Side-chain replacements in a nanobody designed against a Lokiarchaeota protein

A loop histidine, set among leucines and charged side chains, marks the site addressed here on a dinitrogenase iron-molybdenum cofactor biosynthesis domain-containing protein from Candidatus Lokiarchaeota. The binder is a 122-residue nanobody. All structures and binding effects described are computed, and none is a laboratory measurement.

Target sequence: MEMKKMSRMIGVPSDGPDLSDQISEHFGHAHYFLGIKLIDHSYEKVFSIPNEGHSSCMEPVMNMKKREVTDMIVGGIGGRPFMGFNQVGINLHLGVQGKSVDDNVKLLLEGKLKPLNGPSCSGGTAQSHSH

Starting nanobody sequence: QVQLVESGGGLVQPGGSLRLSCAASGFTGSFGFRGWYRQAPGKQRELVARFAGGIYTDYADSVKGRFTISGDNAKNTVYLQMNSLKPEDTAVYYCNAIRLIGGSGGDTYDYWGQGTQVTVSS

Modelled complex:
């Protein structure tokens, strides 16, 4: 069954609360989660929530689902939150680190970001390395 | 100046196929939203197909399974493959492209082609 024709909601882990702030290097290091809604021929930020840390690793995933996020742009993500997003049906896209949230949203809409099909972080691998 | 130029329209029998192209000139960047609309005589312009990057592709119910939109970012070109054409598909087809400027309000520039006629008749 095809997804509805409705607007999409993009979630982005961010270093700050604004579209001009850089995306977080890692999902787990995010200071904020931004929500960007696709509207008729454009987009707008519709939420900015601080990451309070120390919650369960599933809390940010469930918060995104509750806010109707359909797609995430991440600079990197560990295995547990990656699996969590897949379980709730949120698509993941590999963002460009060093660029703003706004730049990454534009890149996504221009078809320039790759789908993320597995965890992506410099310290984490599927081999379960020591932390 | 940015110009969108449609091509590939024409006269075709029911059940036939056409491929429309929309080439952008005067612009070396990328578009975010790209699509095709159509307008039959005496009717309002309606969405046929639209896509945005890796997020979605959207089709009018009347063309699902028969039409396919695709793009070539390197050529700044959008295509509409139209198969199993019906007399009801007769219309002027317009290309639409949205240049994303960004900022907190999501500023854009909206471009339209001049249109290409598609006529499906027995």

Numbering runs sequentially along each chain and follows no antibody scheme. In the starting model, target His41 meets binder Phe33, Tyr37 and Ile98, while target Leu109 meets binder Phe33, Gly53, Ile55 and Leu100. All three binding loops (CDR1, CDR2 and CDR3) take part. Each mutant is compared with the parent sequence, meaning the best design up to that point.

(1) The D110Y mutant's predicted affinity for the target decreases. Binder Asp110, in CDR3, only grazes target His41, whereas tyrosine lies against it and forms a hydrogen bond. New contacts appear elsewhere, including binder Arg50 with target His41, but binder Phe33 loses its packing against target Ser42. These apparently richer contacts do not explain the decline, and Asp110 stays.

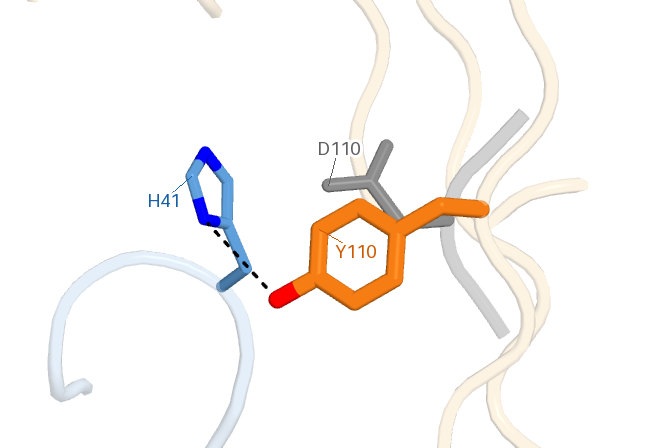
D110Y is shown beside target His41, with the old side chain in gray, the new one in orange and the target in blue. Only one of the repeated predictions is pictured each time, with dashes for its possible hydrogen bonds; only those that persist from model to model count as bonds in the text.

(2) When S30K is introduced into the parent sequence, predicted binding is greatly weakened. Binder Ser30, in CDR1, rests against target Glu110 and hydrogen-bonds to target Lys112. With lysine, the nanobody cannot be placed reliably on the target. A plausible reason is that the replacement removes a small hydrogen-bonding group and puts a long, positive side chain near the like charge of Lys112. Serine is retained.

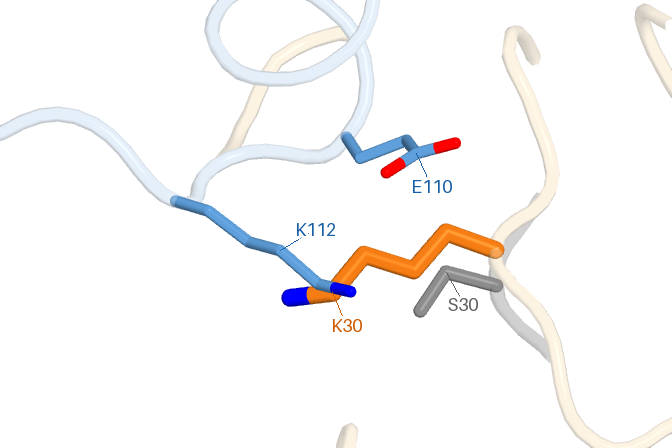
S30K is overlaid on the parent's pose, with target Glu110 and Lys112.

(3) For F31Y, the prediction is that binding goes down. Both rings at this CDR1 position only brush target Leu109 and Glu110. The mutant adds a hydrogen bond from the backbone of binder Gly105 to target Ser42, so the contacts offer no clear reason for the loss. The replacement is dropped.

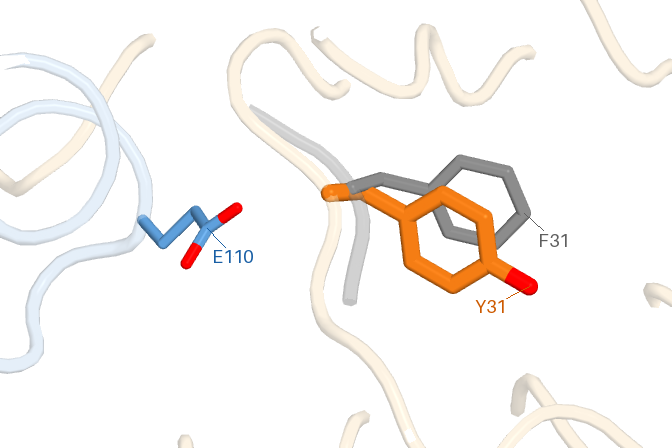
F31Y is shown with target Glu110.

(4) Within the binder, T108L decreases the computed affinity. Binder Thr108, in CDR3, sits against target Ser42, and leucine extends this contact to target His41. Binder Ile55 and Tyr56 also reach target His93 and Met6, respectively. A small polar side chain may suit the neighbouring serine and histidine better, although the contacts alone do not show this. Threonine stays.

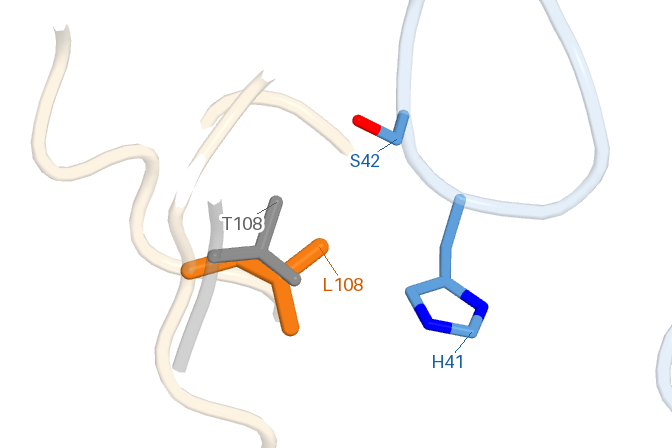
T108L is shown with target His41 and Ser42.

(5) Swapped into the parent sequence, F33N severely impairs predicted binding. The ring of binder Phe33, in CDR1, spans target His41, Ser42 and Leu109, linking two separate stretches of the target chain. The mutant yields no dependable bound arrangement. Asparagine is shorter and polar, and presumably cannot stand in for that broad, flat surface. The parent is unchanged.

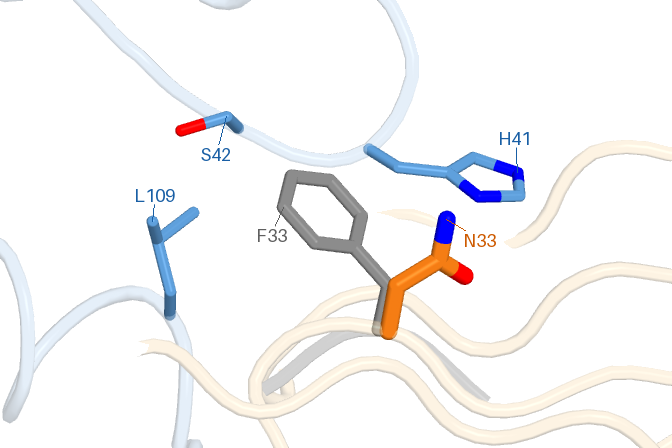
F33N is overlaid on the parent's pose, with target His41, Ser42 and Leu109.

(6) The F33L mutant is expected to bind far less avidly than the parent sequence. Leucine keeps the position hydrophobic, yet the model again fails to settle on a binding geometry once the ring against target His41, Ser42 and Leu109 is gone. Hydrophobicity alone therefore seems insufficient, and phenylalanine is kept.

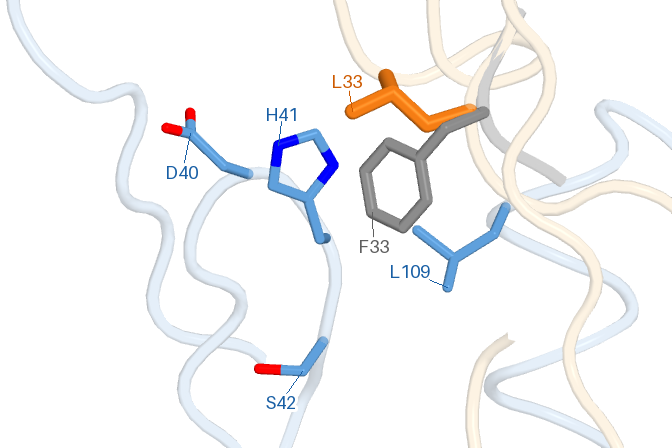
F33L is shown with target Asp40, His41, Ser42 and Leu109.

(7) The G32S mutant's modelled affinity decreases. Glycine and serine at this CDR1 position both make only marginal contact with target Leu109 and Glu110. Elsewhere, hydrogen bonds from binder Tyr37 to target His41 and from the binder Gly103 backbone to target Asp102 disappear, as does packing of binder Leu100 against target Lys106. The added side chain may shift the neighbouring loops. It is not carried forward.

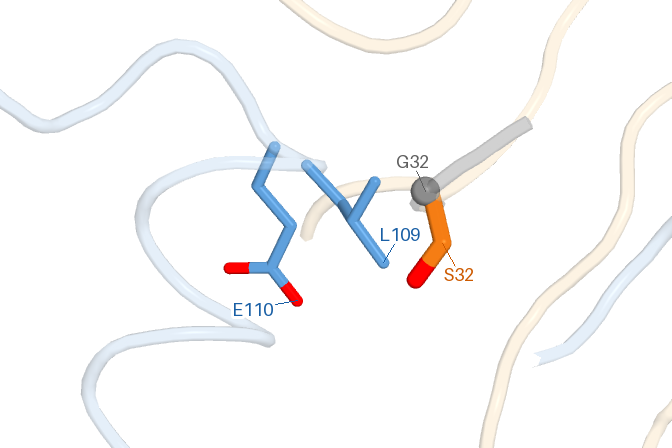
G32S is shown with target Leu109 and Glu110.

(8) When F33M is introduced, computed binding is sharply weakened. Methionine is long, flexible and nonpolar, but it gives no trustworthy model of the complex. Taken with the asparagine and leucine mutants, this suggests that the surface formed by target His41, Ser42 and Leu109 calls for the size and shape of an aromatic ring. Binder Phe33 remains.

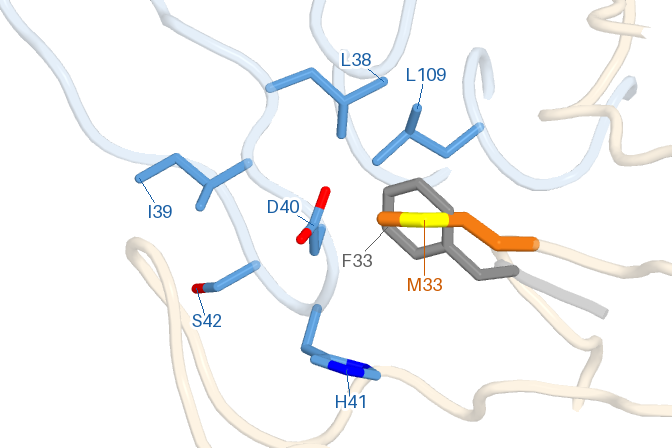
F33M is shown with target Leu38 through Ser42 and Leu109.

(9) For I98V, predicted binding goes up. Valine is one carbon smaller than isoleucine and preserves this CDR3 position's contact with target His41, while the hydrogen bond from binder framework residue Tyr37 to that histidine is lost. The smaller branched side chain may let the histidine seat more comfortably, but the contacts do not establish a cause. I98V joins the parent sequence.

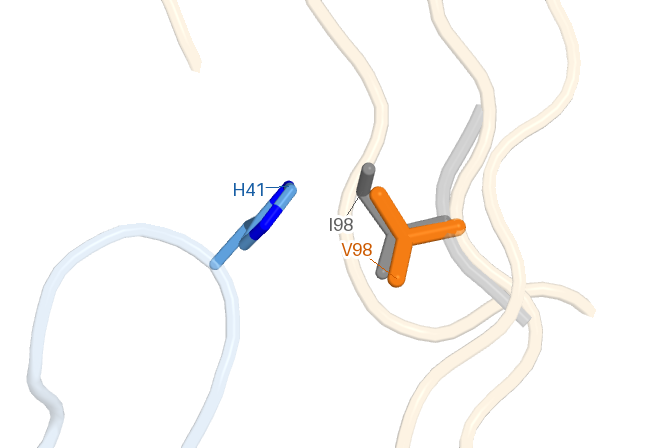
I98V is shown with target His41.

(10) Within the binder, Y109E lowers the predicted affinity. Neither tyrosine nor glutamate at this CDR3 position touches the target consistently, so the contacts leave the result unexplained. An indirect effect on loop shape or overall charge is possible. Binder Tyr109 is retained.

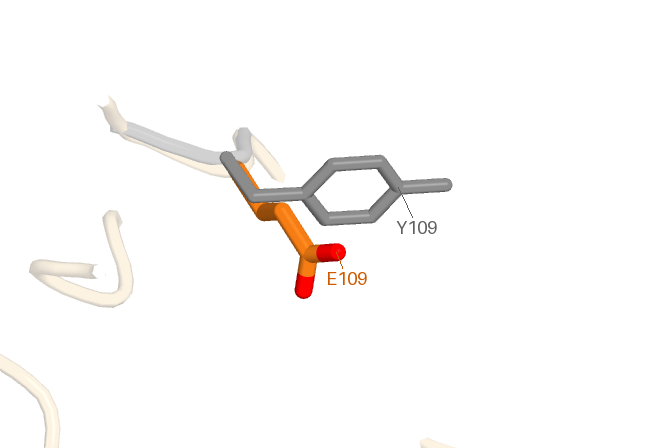
Y109E is shown with no target residue near enough to be drawn.

(11) Swapped into the parent sequence, G54T boosts modelled binding. Binder Gly54, in CDR2, has no persistent target contact, and threonine only just reaches target His93. Nearby, binder Phe33 gains packing against target Leu38, and binder Ile55 against target Asp71 and Ile10, the latter a contact also seen in the starting model. Threonine restricts the backbone more than glycine does, so it may hold CDR2 in a shape that seats these residues better. G54T is carried forward alongside I98V.

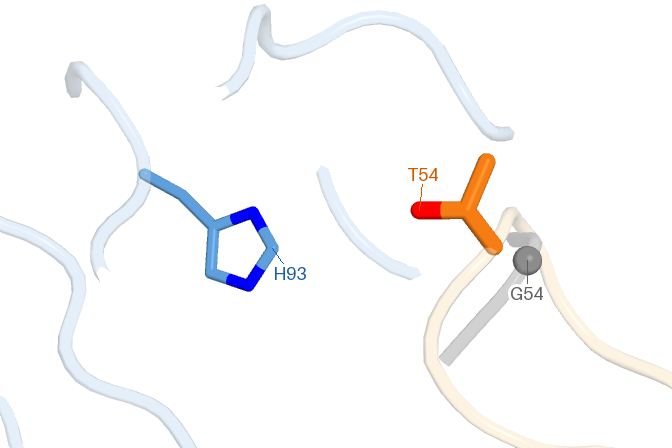
G54T is shown with target His93.

(12) The G53L mutant is predicted to bind much less avidly than the parent sequence. Binder Gly53, in CDR2, forms a backbone-to-backbone hydrogen bond with target Leu109. Leucine loses that bond and merely skims target Leu109 and Glu110, while binder Phe33 no longer rests on target Leu38. Such a close approach of the main chains probably leaves no room for a bulky side chain. Glycine stays.

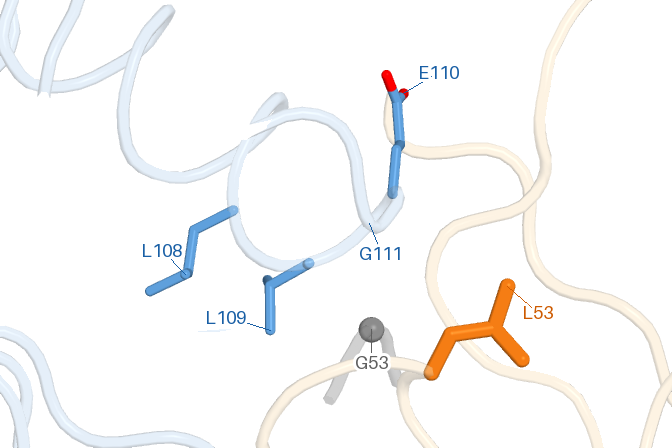
G53L is shown with target Leu108, Leu109, Glu110 and Gly111.

(13) The I55D mutant's computed affinity falls steeply. Binder Ile55, in CDR2, nestles among target Ile10, Asp71, Leu108 and Leu109, and its backbone hydrogen-bonds to target Arg8. Aspartate gives up these contacts and forms a salt bridge with target Lys4 instead. Its neighbours also change partners: binder Thr54 meets target Gly111, binder Tyr56 hydrogen-bonds to target Asp71, and binder Ala52 parts from target Leu109. A largely nonpolar patch bordered by an aspartate is likely a poor home for another negative charge. The replacement is discarded.

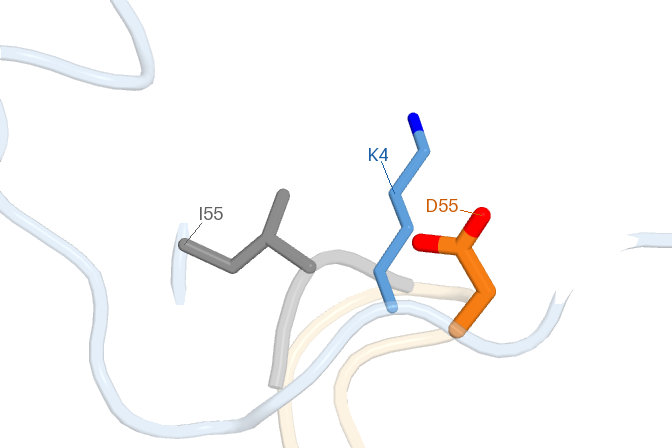
I55D is shown with target Lys4, with the parent binder overlaid on the mutant's pose.

(14) When Y56F is introduced, predicted binding is left essentially unchanged. Either ring at this CDR2 position lies against target Arg8 and Leu38, which suggests that the hydroxyl contributes little. The salt bridge between binder Arg50 and target Asp40 is lost without evident net cost. The parent sequence keeps tyrosine.

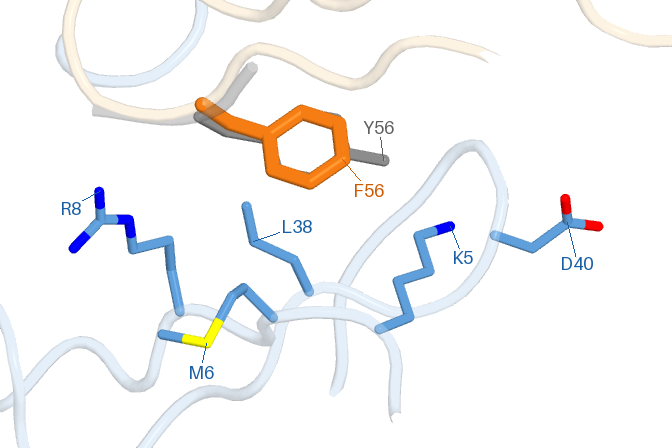
Y56F is shown with target Lys5, Met6, Arg8, Leu38 and Asp40.

(15) For G32S, now in the parent carrying G54T and I98V, predicted binding goes down. Serine here packs against target Leu109, which glycine hardly reaches. However, backbone hydrogen bonds from binder Ile101 to target Lys106 and from binder Gly103 to target Asp102 are lost. In both backgrounds, serine appears to loosen the hold of CDR3 on this target helix, and glycine is kept.

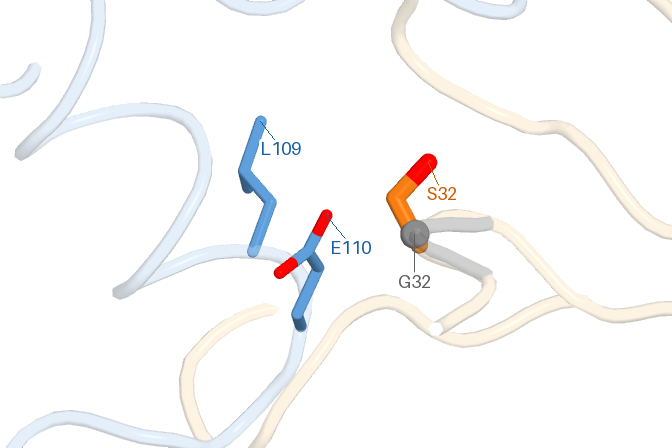
G32S is shown in the updated parent with target Leu109 and Glu110.

The best design overall carries G54T and I98V. It is predicted to bind far better than the starting nanobody, and its interface is modelled with confidence.

Final nanobody sequence: QVQLVESGGGLVQPGGSLRLSCAASGFTGSFGFRGWYRQAPGKQRELVARFAGTIYTDYADSVKGRFTISGDNAKNTVYLQMNSLKPEDTAVYYCNAVRLIGGSGGDTYDYWGQGTQVTVSS

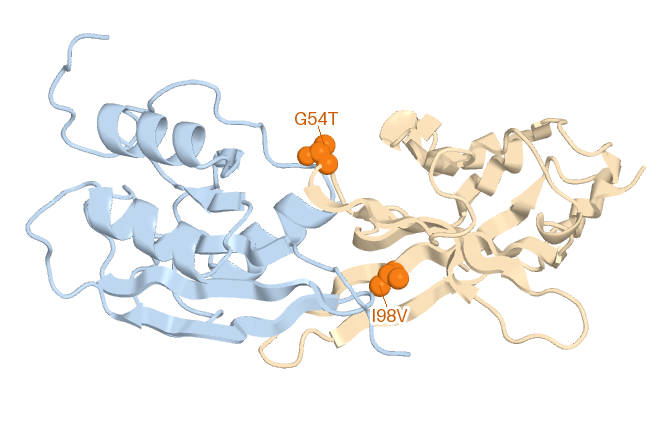
The whole final complex is shown with the target in pale blue, the binder in pale orange and the side chains introduced by G54T and I98V as orange spheres.

Against this target, the predictions favor an interface carried by an aromatic ring at binder position 33, lying on target Leu38, His41 and Ser42, and a branched hydrophobic side chain at binder position 55, facing target Ile10, Leu108 and Leu109. They also favor glycine at binder position 53 for the backbone bond to target Leu109, and a small hydrogen-bonding residue at binder position 30 beside target Lys112. Around this core, the preferred binder residues are Val98, Thr54 and Gly32, while tyrosine and phenylalanine serve about equally at position 56.

The replacements most strongly disfavored in the binder are lysine at 30, the nonaromatic residues tried at 33, bulk at 53 and negative charge at 55. Larger side chains at binder positions 108 and 110 add contact with target His41 yet lower the predicted affinity, so extra contact alone is a poor guide at this site.